The surface that this nanobody covered on RelE, the toxin of a bacterial addiction module, was assembled from three separate stretches of the target chain: the amino terminus with its short strand, the end of a helix with the loop after it, and a turn leading into another strand. It offered exposed hydrophobic side chains, backbone groups free to hydrogen-bond, and several positive charges. All the structures and binding effects described here came from computation, and none from measurement.

Target sequence: MRVISRKILRDFYSIPKYSDSKIPIEVWFKETSKAFWKSPSDIKEKYRNASFLKDNRIIFNIHGNKYRLIVKIHYNLQTVFIRFIGTHEQYDKIDAEVI

Starting nanobody: EVQLVESGGGLVQPGGSLRLSCAASGRLDGVEFVGWYRQAPGKGRELVAGINLVGGTTGYADSVKGRFTISRDNAKNTLYLQMNSLRPEDTAVYYCAFNKYLYIGGRDKIYVYWGQGTLVTVSS

Predicted complex (target, then binder):
């Protein structure tokens, strides 16, 4: 799938206190870029701990429970939009269903 | 700016084969995904097969896996769908689509270009 935008991910893990997110984020990015996901079921098979919201929004756990990655997926366009990456504390301050 | 022309549709018996073609012309820079979609009467348009042109990954809907093959000829800018072992439920209008990705005004944008469609009917 096309992942938009890698810059958001790079900016996050380039912050020194979040540098332990770099390898897990790059693994997720590489897996997602190669994927052909047709529906939520394809994602659930690989990412059992992901949360599925309305409007094709998905919350991934990155580096255990330390980080949250929110995306919006357009299956027919084979495109993944990055909406949020942060700690679970930062996540508690946003509305995942609208960001 | 991108023009797509499908061909190769028609009437075929169950178990038969067809090959669809999609000839592309115009400004193809920034096209990173190409695919075949279908729309049966009274249903939404569904992605049948696609190629991610960055890295070359292909994918198929579960309903066509092992029966349909997507391919392309870069020299001719032509996308193909080889459809084997056709079933009545494959009856639909088939569309090719080219996804063009552009970075404009600090934002990524997607433009989807469609052909006119070609009818495939699978019936005795």
């Amino acid at each position: 799938m096309r992942v938009i935008s890698r810059k958001i991910l790079r900016d996050f893990y380039s912050i020194p206190k979040y540098s332990d997110s770099k390898i897990p984020i790059e693994v997720w990015f590489k897996e997602t870029s190669k994927a052909f996901w047709k529906s939520p079921s394809d994602i659930k098979e690989k990412y059992r701990n992901a949360s599925f919201l309305k409007d094709n929004r998905i919350i991934f756990n990155i580096h255990g429970n330390k980080y949250r990655l929110i995306v919006k997926i357009h299956y027919n366009l084979q495109t993944v939009f990055i909406r949020f990456i942060g700690t679970h504390e930062q996540y508690d301050k946003i509305d995942a269903e609208v960001i | 700016e991108v023009q797509l022309v499908e061909s190769g549709g028609g009437l075929v018996q169950p178990g038969g084969s067809l090959r669809l073609s999609c000839a592309a012309s115009g400004r193809l820079d920034g096209v990173e995904f190409v695919g075949w979609y279908r729309q049966a009467p009274g249903k939404g348009r569904e992605l049948v097969a696609g190629i991610n042109l960055v890295g070359g990954t292909t994918g198929y809907a579960d309903s066509v896996k092992g029966r349909f093959t997507i391919s392309r000829d870069n020299a001719k800018n032509t996308l193909y769908l080889q459809m084997n072992s056709l079933r009545p439920e494959d009856t639909a209008v088939y569309y090719c689509a080219f996804n063009k990705y552009l970075y404009i005004g600090g934002r990524d944008k997607i433009y989807v270009y469609w052909g006119q469609g070609t009818l495939v009917t699978v019936s005795s």

Residues are numbered sequentially along each chain, not by an antibody scheme. In the starting model, the binder's CDR3 lay against target Arg2, Ile4, Leu77, Thr79 and Phe81. In CDR1, Glu32 formed a salt bridge with target Arg2, and Phe33 rested on target Phe36 and Gln78. The framework also took part: Tyr37 bonded to the backbone of target Asn76, Leu47 leaned on target Phe36 and Gln78, and Asp62 paired with target Lys38.

Every mutation was in the binder. Each variant was built from and compared with the parent, the best design up to that point, and its mutations were discarded unless it became the new parent.

The first variant had isoleucine in place of Gly50, a CDR2 residue that grazed target Phe36, and alanine in place of Ile110, a CDR3 residue lying on target Thr79 and Phe81. The modelled interaction got much weaker, and no reliable pose emerged. Added bulk at 50 or lost hydrophobic surface at 110 could each have been responsible.

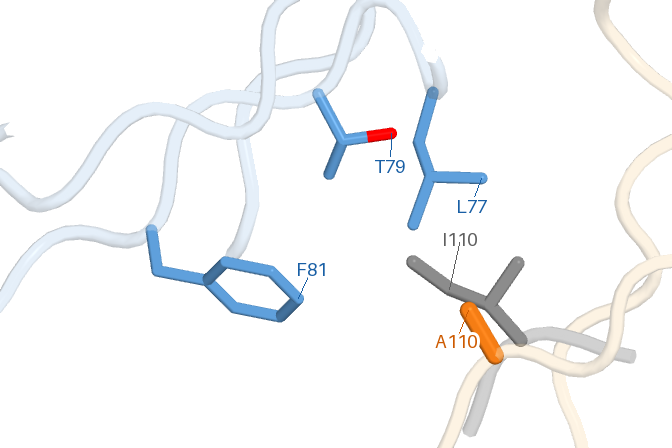
Alanine (orange) in place of Ile110 (gray), laid onto the parent's pose beside target Leu77, Thr79 and Phe81 (blue). Each close-up shows one of several predicted models, with close polar atoms joined by dashes; the text goes by what most predictions agree on, which may be fewer bonds.

Next came aspartate in place of Gly50, arginine in place of Gly59 and tryptophan in place of Tyr101. Both CDR2 glycines skimmed target Phe36, while the CDR3 tyrosine lay on target Arg2 and hydrogen-bonded to Thr79 and the Leu77 backbone. A far weaker modelled interaction resulted, with no dependable placement. Charges probably suited the aromatic neighbour poorly, and tryptophan lacks tyrosine's hydroxyl.

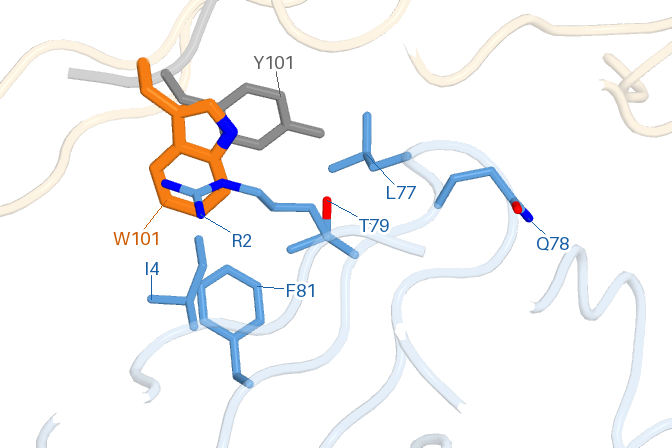
Tryptophan in place of Tyr101, laid onto the parent's pose near target Arg2, Leu77 and Thr79.

Another variant put methionine in place of Phe33, which touched target Phe36 and Gln78, and leucine in place of both Gly59 and Tyr101, whose contacts were as before. The modelled interaction weakened greatly, and the binder's position became uncertain. Keeping side chains nonpolar evidently did not guarantee a fit.

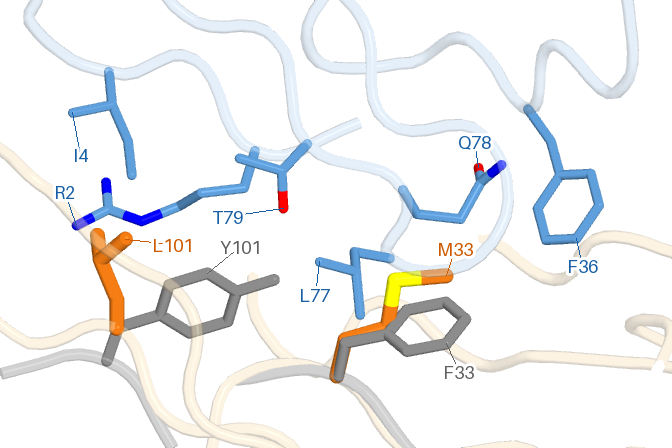
Leucine in place of Tyr101 and methionine in place of Phe33, laid onto the parent's pose near target Arg2, Phe36 and Gln78.

Within CDR3, asparagine went in place of Tyr101, leucine in place of Ile110 and tyrosine in place of Val112. The old residues reached target Arg2, Leu77, Thr79 and Phe81, with the valine only brushing Leu77. This gave a weaker modelled interaction. The binder adopted a different pose, with Asn101 and Leu110 on target Asn65 and Tyr112 just reaching target Lys66, which suggested that CDR3 helped select the site.

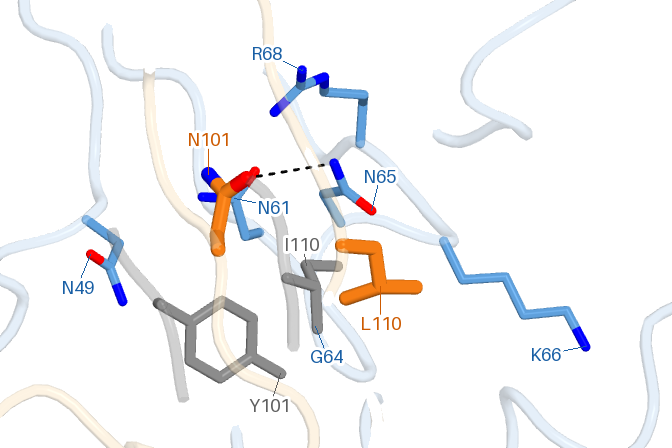
Asparagine in place of Tyr101 and leucine in place of Ile110, with the old binder laid onto the new pose near target Asn65 and Lys66.

A different CDR3 variant had isoleucine in place of Asn99, tyrosine in place of Asp108 and glutamate in place of Lys109. Asn99 had bonded to the backbone of target Leu77, Asp108 had rested on target Ile4, and Lys109 had no lasting partner. The modelled interaction became far weaker. With no trustworthy pose to inspect, the cause remained open.

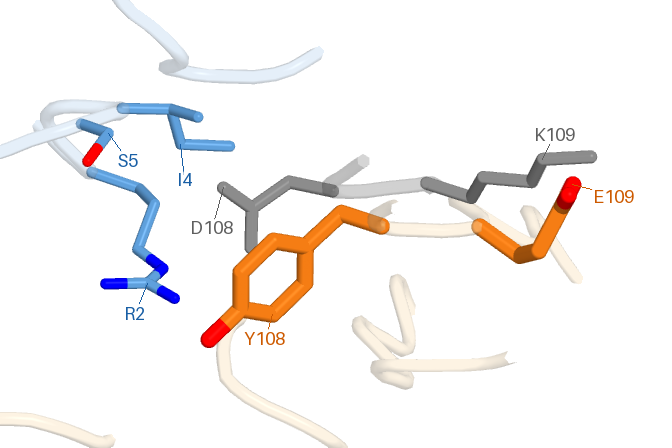
Tyrosine in place of Asp108 and glutamate in place of Lys109, laid onto the parent's pose near target Arg2, Ile4 and Ser5.

Isoleucine in place of Tyr101, the partner of target Arg2, Leu77 and Thr79, was then paired with tryptophan in place of Asp108, the neighbour of target Ile4. The modelled interaction got stronger, and this variant became the parent. Ile101 lay against Arg2 and Ile4, and Trp108 covered Ile4. Better burial of that nonpolar side chain may have outweighed the lost hydrogen bonds, those of the tyrosine and that of binder Asn99.

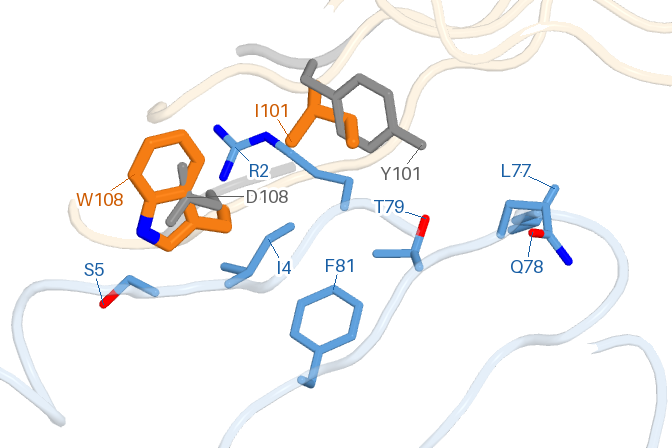
Isoleucine in place of Tyr101 and tryptophan in place of Asp108, near target Arg2, Ile4 and Thr79.

On this parent, phenylalanine went in place of Gly50, at the edge of target Phe36, and aspartate in place of Ile101, on target Arg2 and Ile4. The modelled interaction was much weaker and the pose unresolved. Aspartate might have paired with Arg2, but it also brought charge toward Ile4, and the ring at 50 may have lacked room.

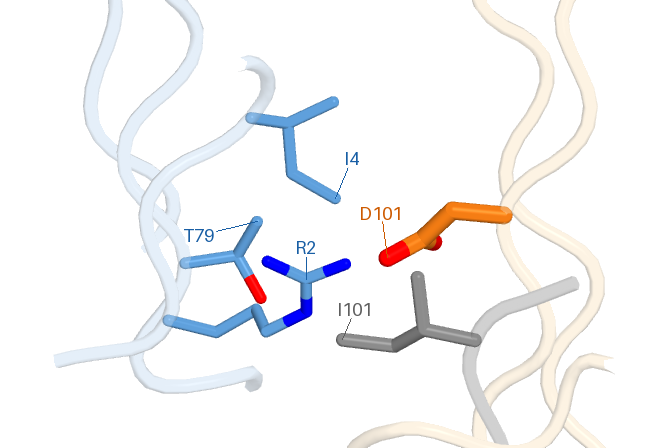
Aspartate in place of Ile101, near target Arg2, Ile4 and Thr79.

The following variant had aspartate in place of Asn99, which now only grazed target Leu77, and phenylalanine in place of Val112, which sat against it. A large weakening of the modelled interaction followed, without a convincing pose. The leucine's surroundings may have tolerated neither the charge nor the ring.

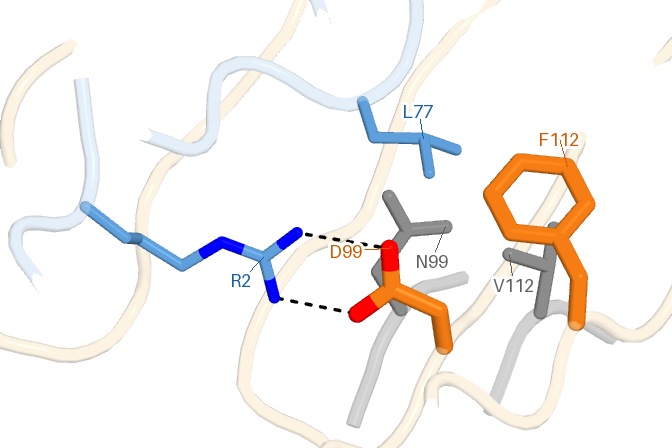
Aspartate in place of Asn99 and phenylalanine in place of Val112, near target Arg2 and Leu77.

Aspartate in place of Gly50, beside target Phe36, was next combined with leucine in place of Trp108, on target Ile4, and asparagine in place of Ile110, on target Leu77, Thr79 and Phe81. The modelled interaction got far weaker, and no placement could be trusted. All three mutations plausibly made a poorer match to nonpolar target surface.

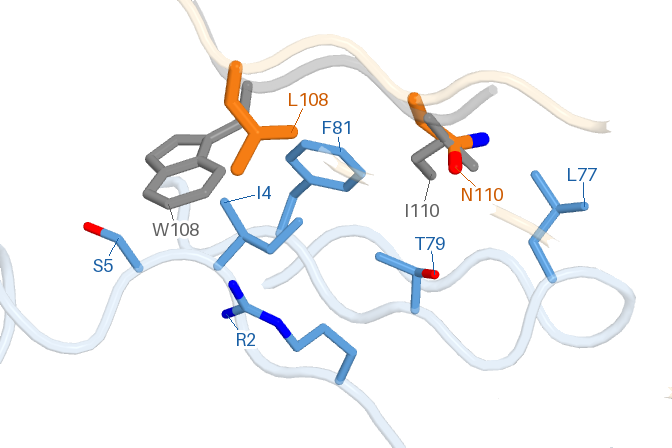
Leucine in place of Trp108 and asparagine in place of Ile110, laid onto the parent's pose near target Ile4, Leu77 and Phe81.

Then came leucine in place of Asn99, which brushed target Leu77, phenylalanine in place of Ile101, on target Arg2 and Ile4, and aspartate in place of Trp108, also on Ile4. The modelled interaction stayed about as strong, so the parent was kept. Leu99 settled on Leu77, Phe101 lay on Arg2, and Asp108 formed a salt bridge with Arg2 while still touching Ile4. Binder Asn52 gained backbone bonds to target Ser33, Lys34 and Ala35, but binder Ile110 left Leu77 and Thr79. Gains and losses apparently cancelled.

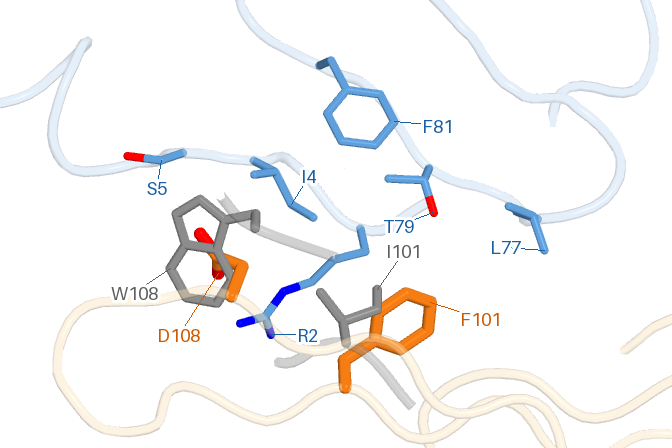
Aspartate in place of Trp108 and phenylalanine in place of Ile101, near target Arg2 and Ile4.

Phenylalanine in place of Asn99, at the margin of target Leu77, was tested alone. It made the modelled interaction much weaker. The ring did rest on Leu77, so the contacts offered no explanation, though it may have been too large to fit comfortably.

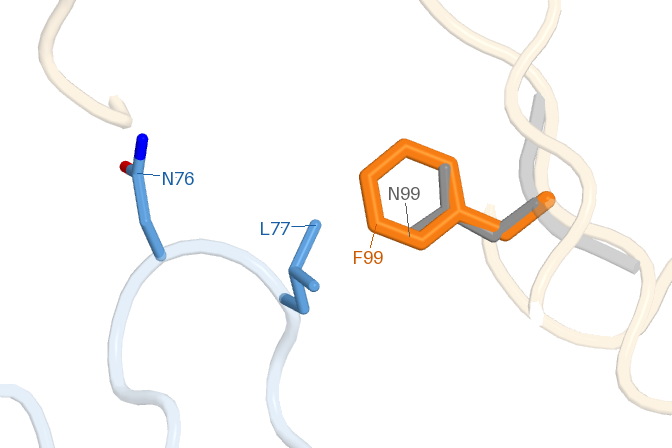
Phenylalanine in place of Asn99, near target Asn76 and Leu77.

Tyrosine in place of Ile101, which touched target Arg2 and Ile4, restored the starting residue. The modelled interaction grew stronger, making this the parent. The tyrosine spanned Arg2, Ile4 and Thr79 and hydrogen-bonded to Thr79, a dual role that probably explained its advantage. Binder Asn52 gained contact with target Arg2 and backbone bonds to Met1 and Ser33, while binder Phe33 left target Phe36. Since this design differed from the start only by Trp108, the tryptophan was also beneficial on its own.

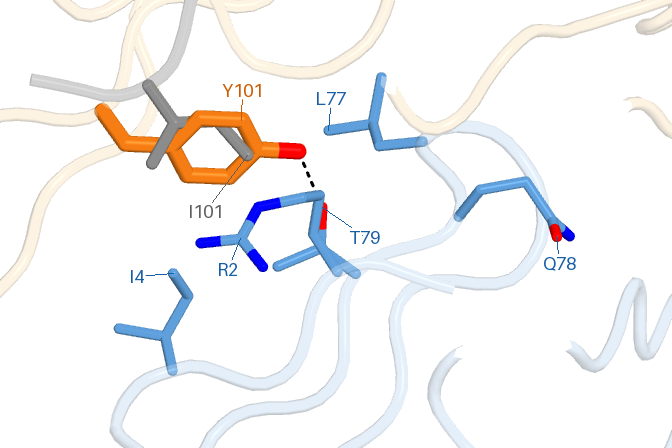
Tyrosine in place of Ile101, near target Arg2, Ile4 and Thr79.

The next variant carried lysine in place of Phe33, on target Gln78, threonine in place of Gly59, near target Phe36, and aspartate in place of Ile110, on target Leu77, Thr79 and Phe81. The modelled interaction weakened sharply, leaving no credible pose. Burying a carboxylate on that largely hydrophobic patch was one likely cost.

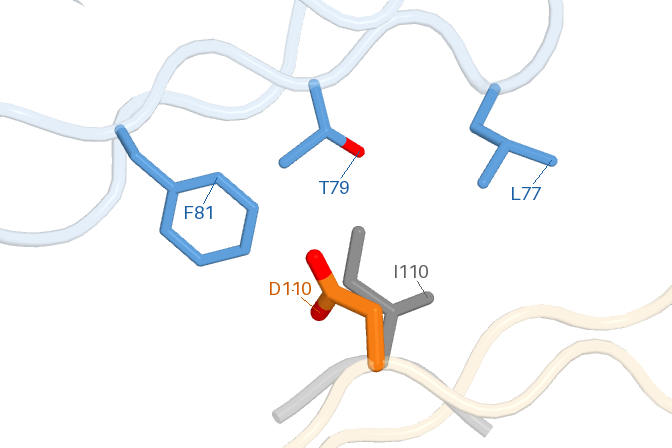
Aspartate in place of Ile110, laid onto the parent's pose near target Leu77, Thr79 and Phe81.

In CDR2, glutamate went in place of Thr57, which leaned on target Lys34, and valine in place of Gly59, which skimmed target Phe36. The result was a much weaker modelled interaction. Glu57 touched Lys34 without forming a salt bridge, Val59 met Phe36, and binder Phe33 reached target Arg2. Binder Asp62 lost its pairing with target Lys38, so the larger residues may have displaced this edge of the interface.

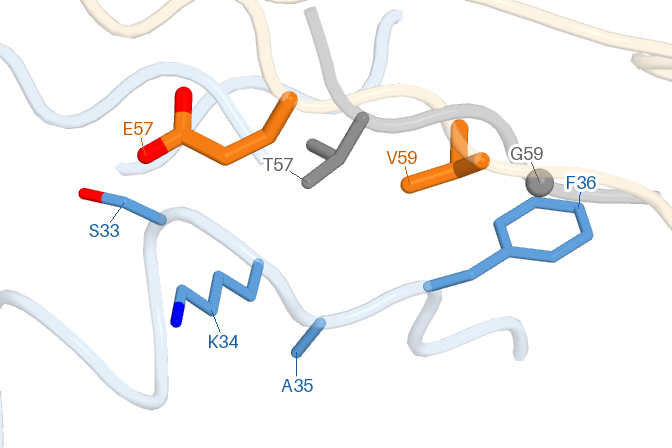
Glutamate in place of Thr57 and valine in place of Gly59, near target Lys34 and Phe36.

Histidine was tried alone in place of Asn99, which in this parent again bonded to the backbone of target Leu77. The modelled interaction got far weaker. His99 lay on Leu77 without that bond, and binder Val112 lost its contact there. As with phenylalanine, a ring seemed to crowd this spot.

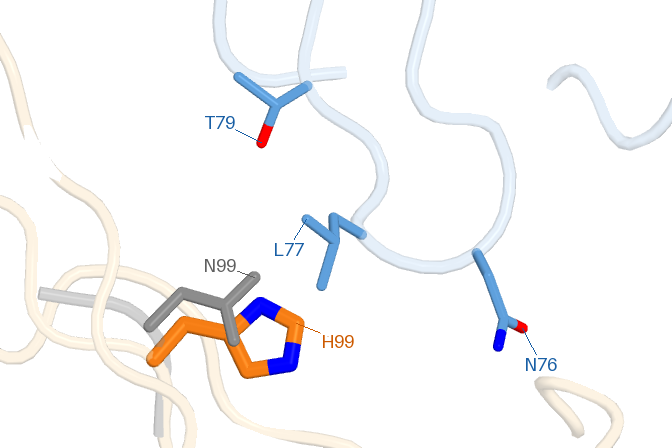
Histidine in place of Asn99, near target Asn76, Leu77 and Thr79.

Aspartate in place of Asn99, the partner of the target Leu77 backbone, was combined with leucine in place of Ile110, on target Leu77, Thr79 and Phe81. Although both mutations preserved size, the modelled interaction was greatly weakened and no pose was reliable. Aspartate's side chain cannot donate a hydrogen bond as asparagine's can, and leucine branches differently from isoleucine. Either could have mattered.

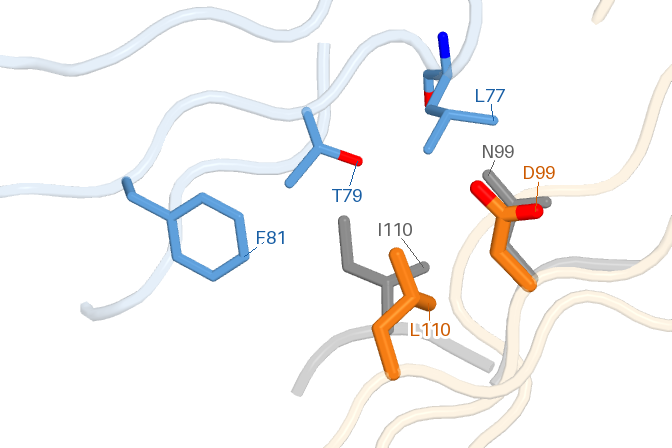
Leucine in place of Ile110 and aspartate in place of Asn99, laid onto the parent's pose near target Leu77, Thr79 and Phe81.

Another pair was alanine in place of Gly59, beside target Phe36, and threonine in place of Tyr101, which covered target Arg2, Ile4 and Thr79. A far weaker modelled interaction came out. Ala59 touched Phe36, but Thr101 reached only Ile4, its hydroxyl presumably too close to the backbone to stand in for tyrosine's. Binder Asn99 gained a bond to Arg2, while binder Leu47 left target Gln78 and binder Asn52 left target Met1 and Arg2.

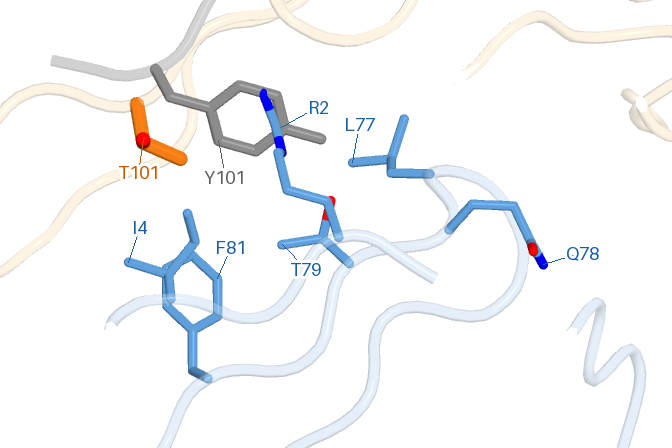
Threonine in place of Tyr101, near target Arg2, Ile4 and Thr79.

Leucine then went in place of both Phe33, on target Gln78, and Gly59, near target Phe36, with valine in place of Ile110, on target Leu77, Thr79 and Phe81. The modelled interaction got weaker. Leu33 kept Gln78, Leu59 made only glancing contacts, and Val110 held Leu77 and Phe81 but not Thr79. The shorter side chain at 110 may have contributed.

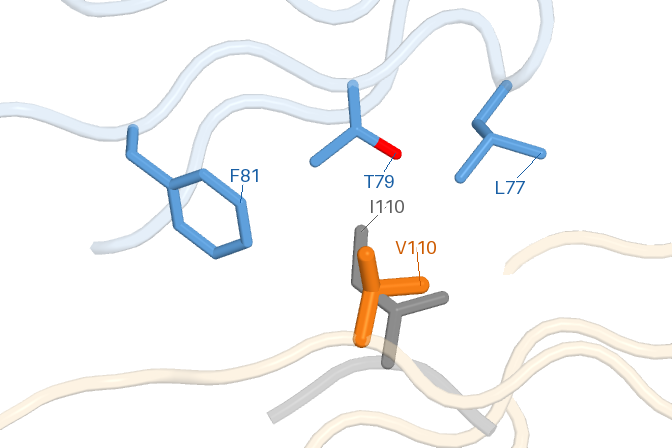
Valine in place of Ile110, near target Leu77, Thr79 and Phe81.

A further variant had asparagine in place of Phe33, on target Gln78, alanine in place of Gly55, a CDR2 residue with no steady partner, and isoleucine in place of Asn99, bonded to the target Leu77 backbone. The modelled interaction became stronger, and all three mutations were kept. Asn33 bonded to the Gln78 backbone, Ala55 touched target Lys34, and Ile99 nestled against Leu77. The backbones of binder Arg45 and Leu47 gained bonds to target Asn76, and binder Thr57 bonded to the Lys34 backbone, although binder Asn52 lost its hold on target Met1, Arg2 and Ser33. The binder seemed to have seated itself more closely, but no single mutation could be credited, and Ile99 had earlier appeared in a much weaker combination.

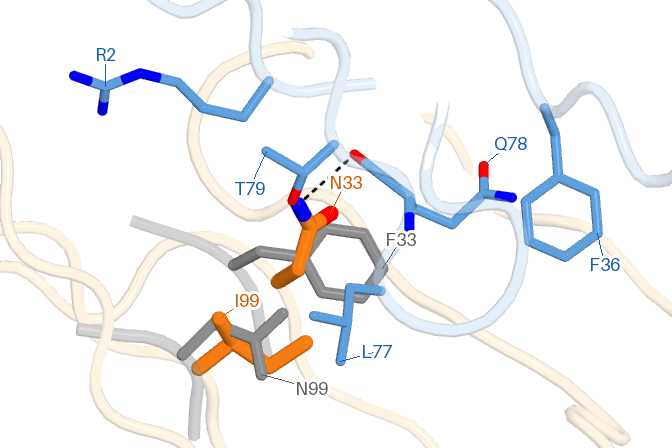
Asparagine in place of Phe33 and isoleucine in place of Asn99, near target Leu77 and Gln78.

This was the best design overall, differing from the start by Asn33, Ala55, Ile99 and Trp108. Its modelled interaction was far stronger than the original's, and its interface was predicted with confidence.

Final nanobody: EVQLVESGGGLVQPGGSLRLSCAASGRLDGVENVGWYRQAPGKGRELVAGINLVAGTTGYADSVKGRFTISRDNAKNTLYLQMNSLRPEDTAVYYCAFIKYLYIGGRWKIYVYWGQGTLVTVSS

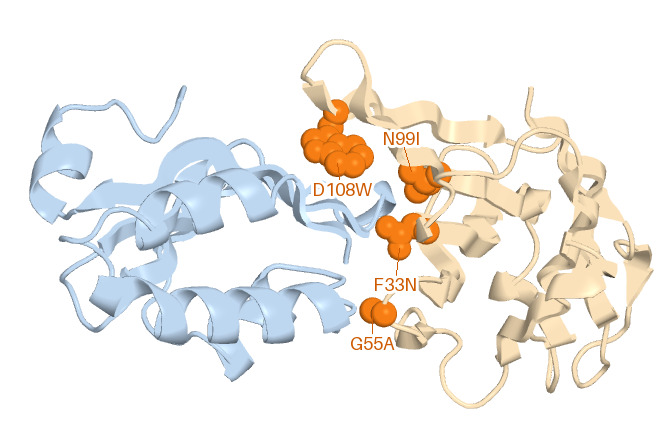
The whole final complex, with the target pale blue, the binder pale orange and the side chains that differ from the start as orange spheres.

The predictions favored an interface carried by CDR3, with tyrosine at binder position 101 to cover target Arg2 and Ile4 and bond to Thr79, tryptophan at 108 over Arg2 and Ile4, isoleucine at 110 on target Phe81, and branched aliphatic residues at 99 and 112 against target Leu77. Around this core, the best model used polar partners: binder Glu32 and Asp62 for target Arg2 and Lys38, binder Asn33 and Thr57 for the backbones of target Gln78 and Lys34, and the framework for target Asn76.

The predictions disfavored rings at binder position 99, and both variants with aspartate there fared badly. Every variant that replaced binder Gly50, Gly59 or Ile110 also had a weaker modelled interaction. Those mutations never came alone, so the evidence was less direct, but it favored keeping glycines beside target Phe36 and keeping charge off the patch formed by Leu77 and Phe81.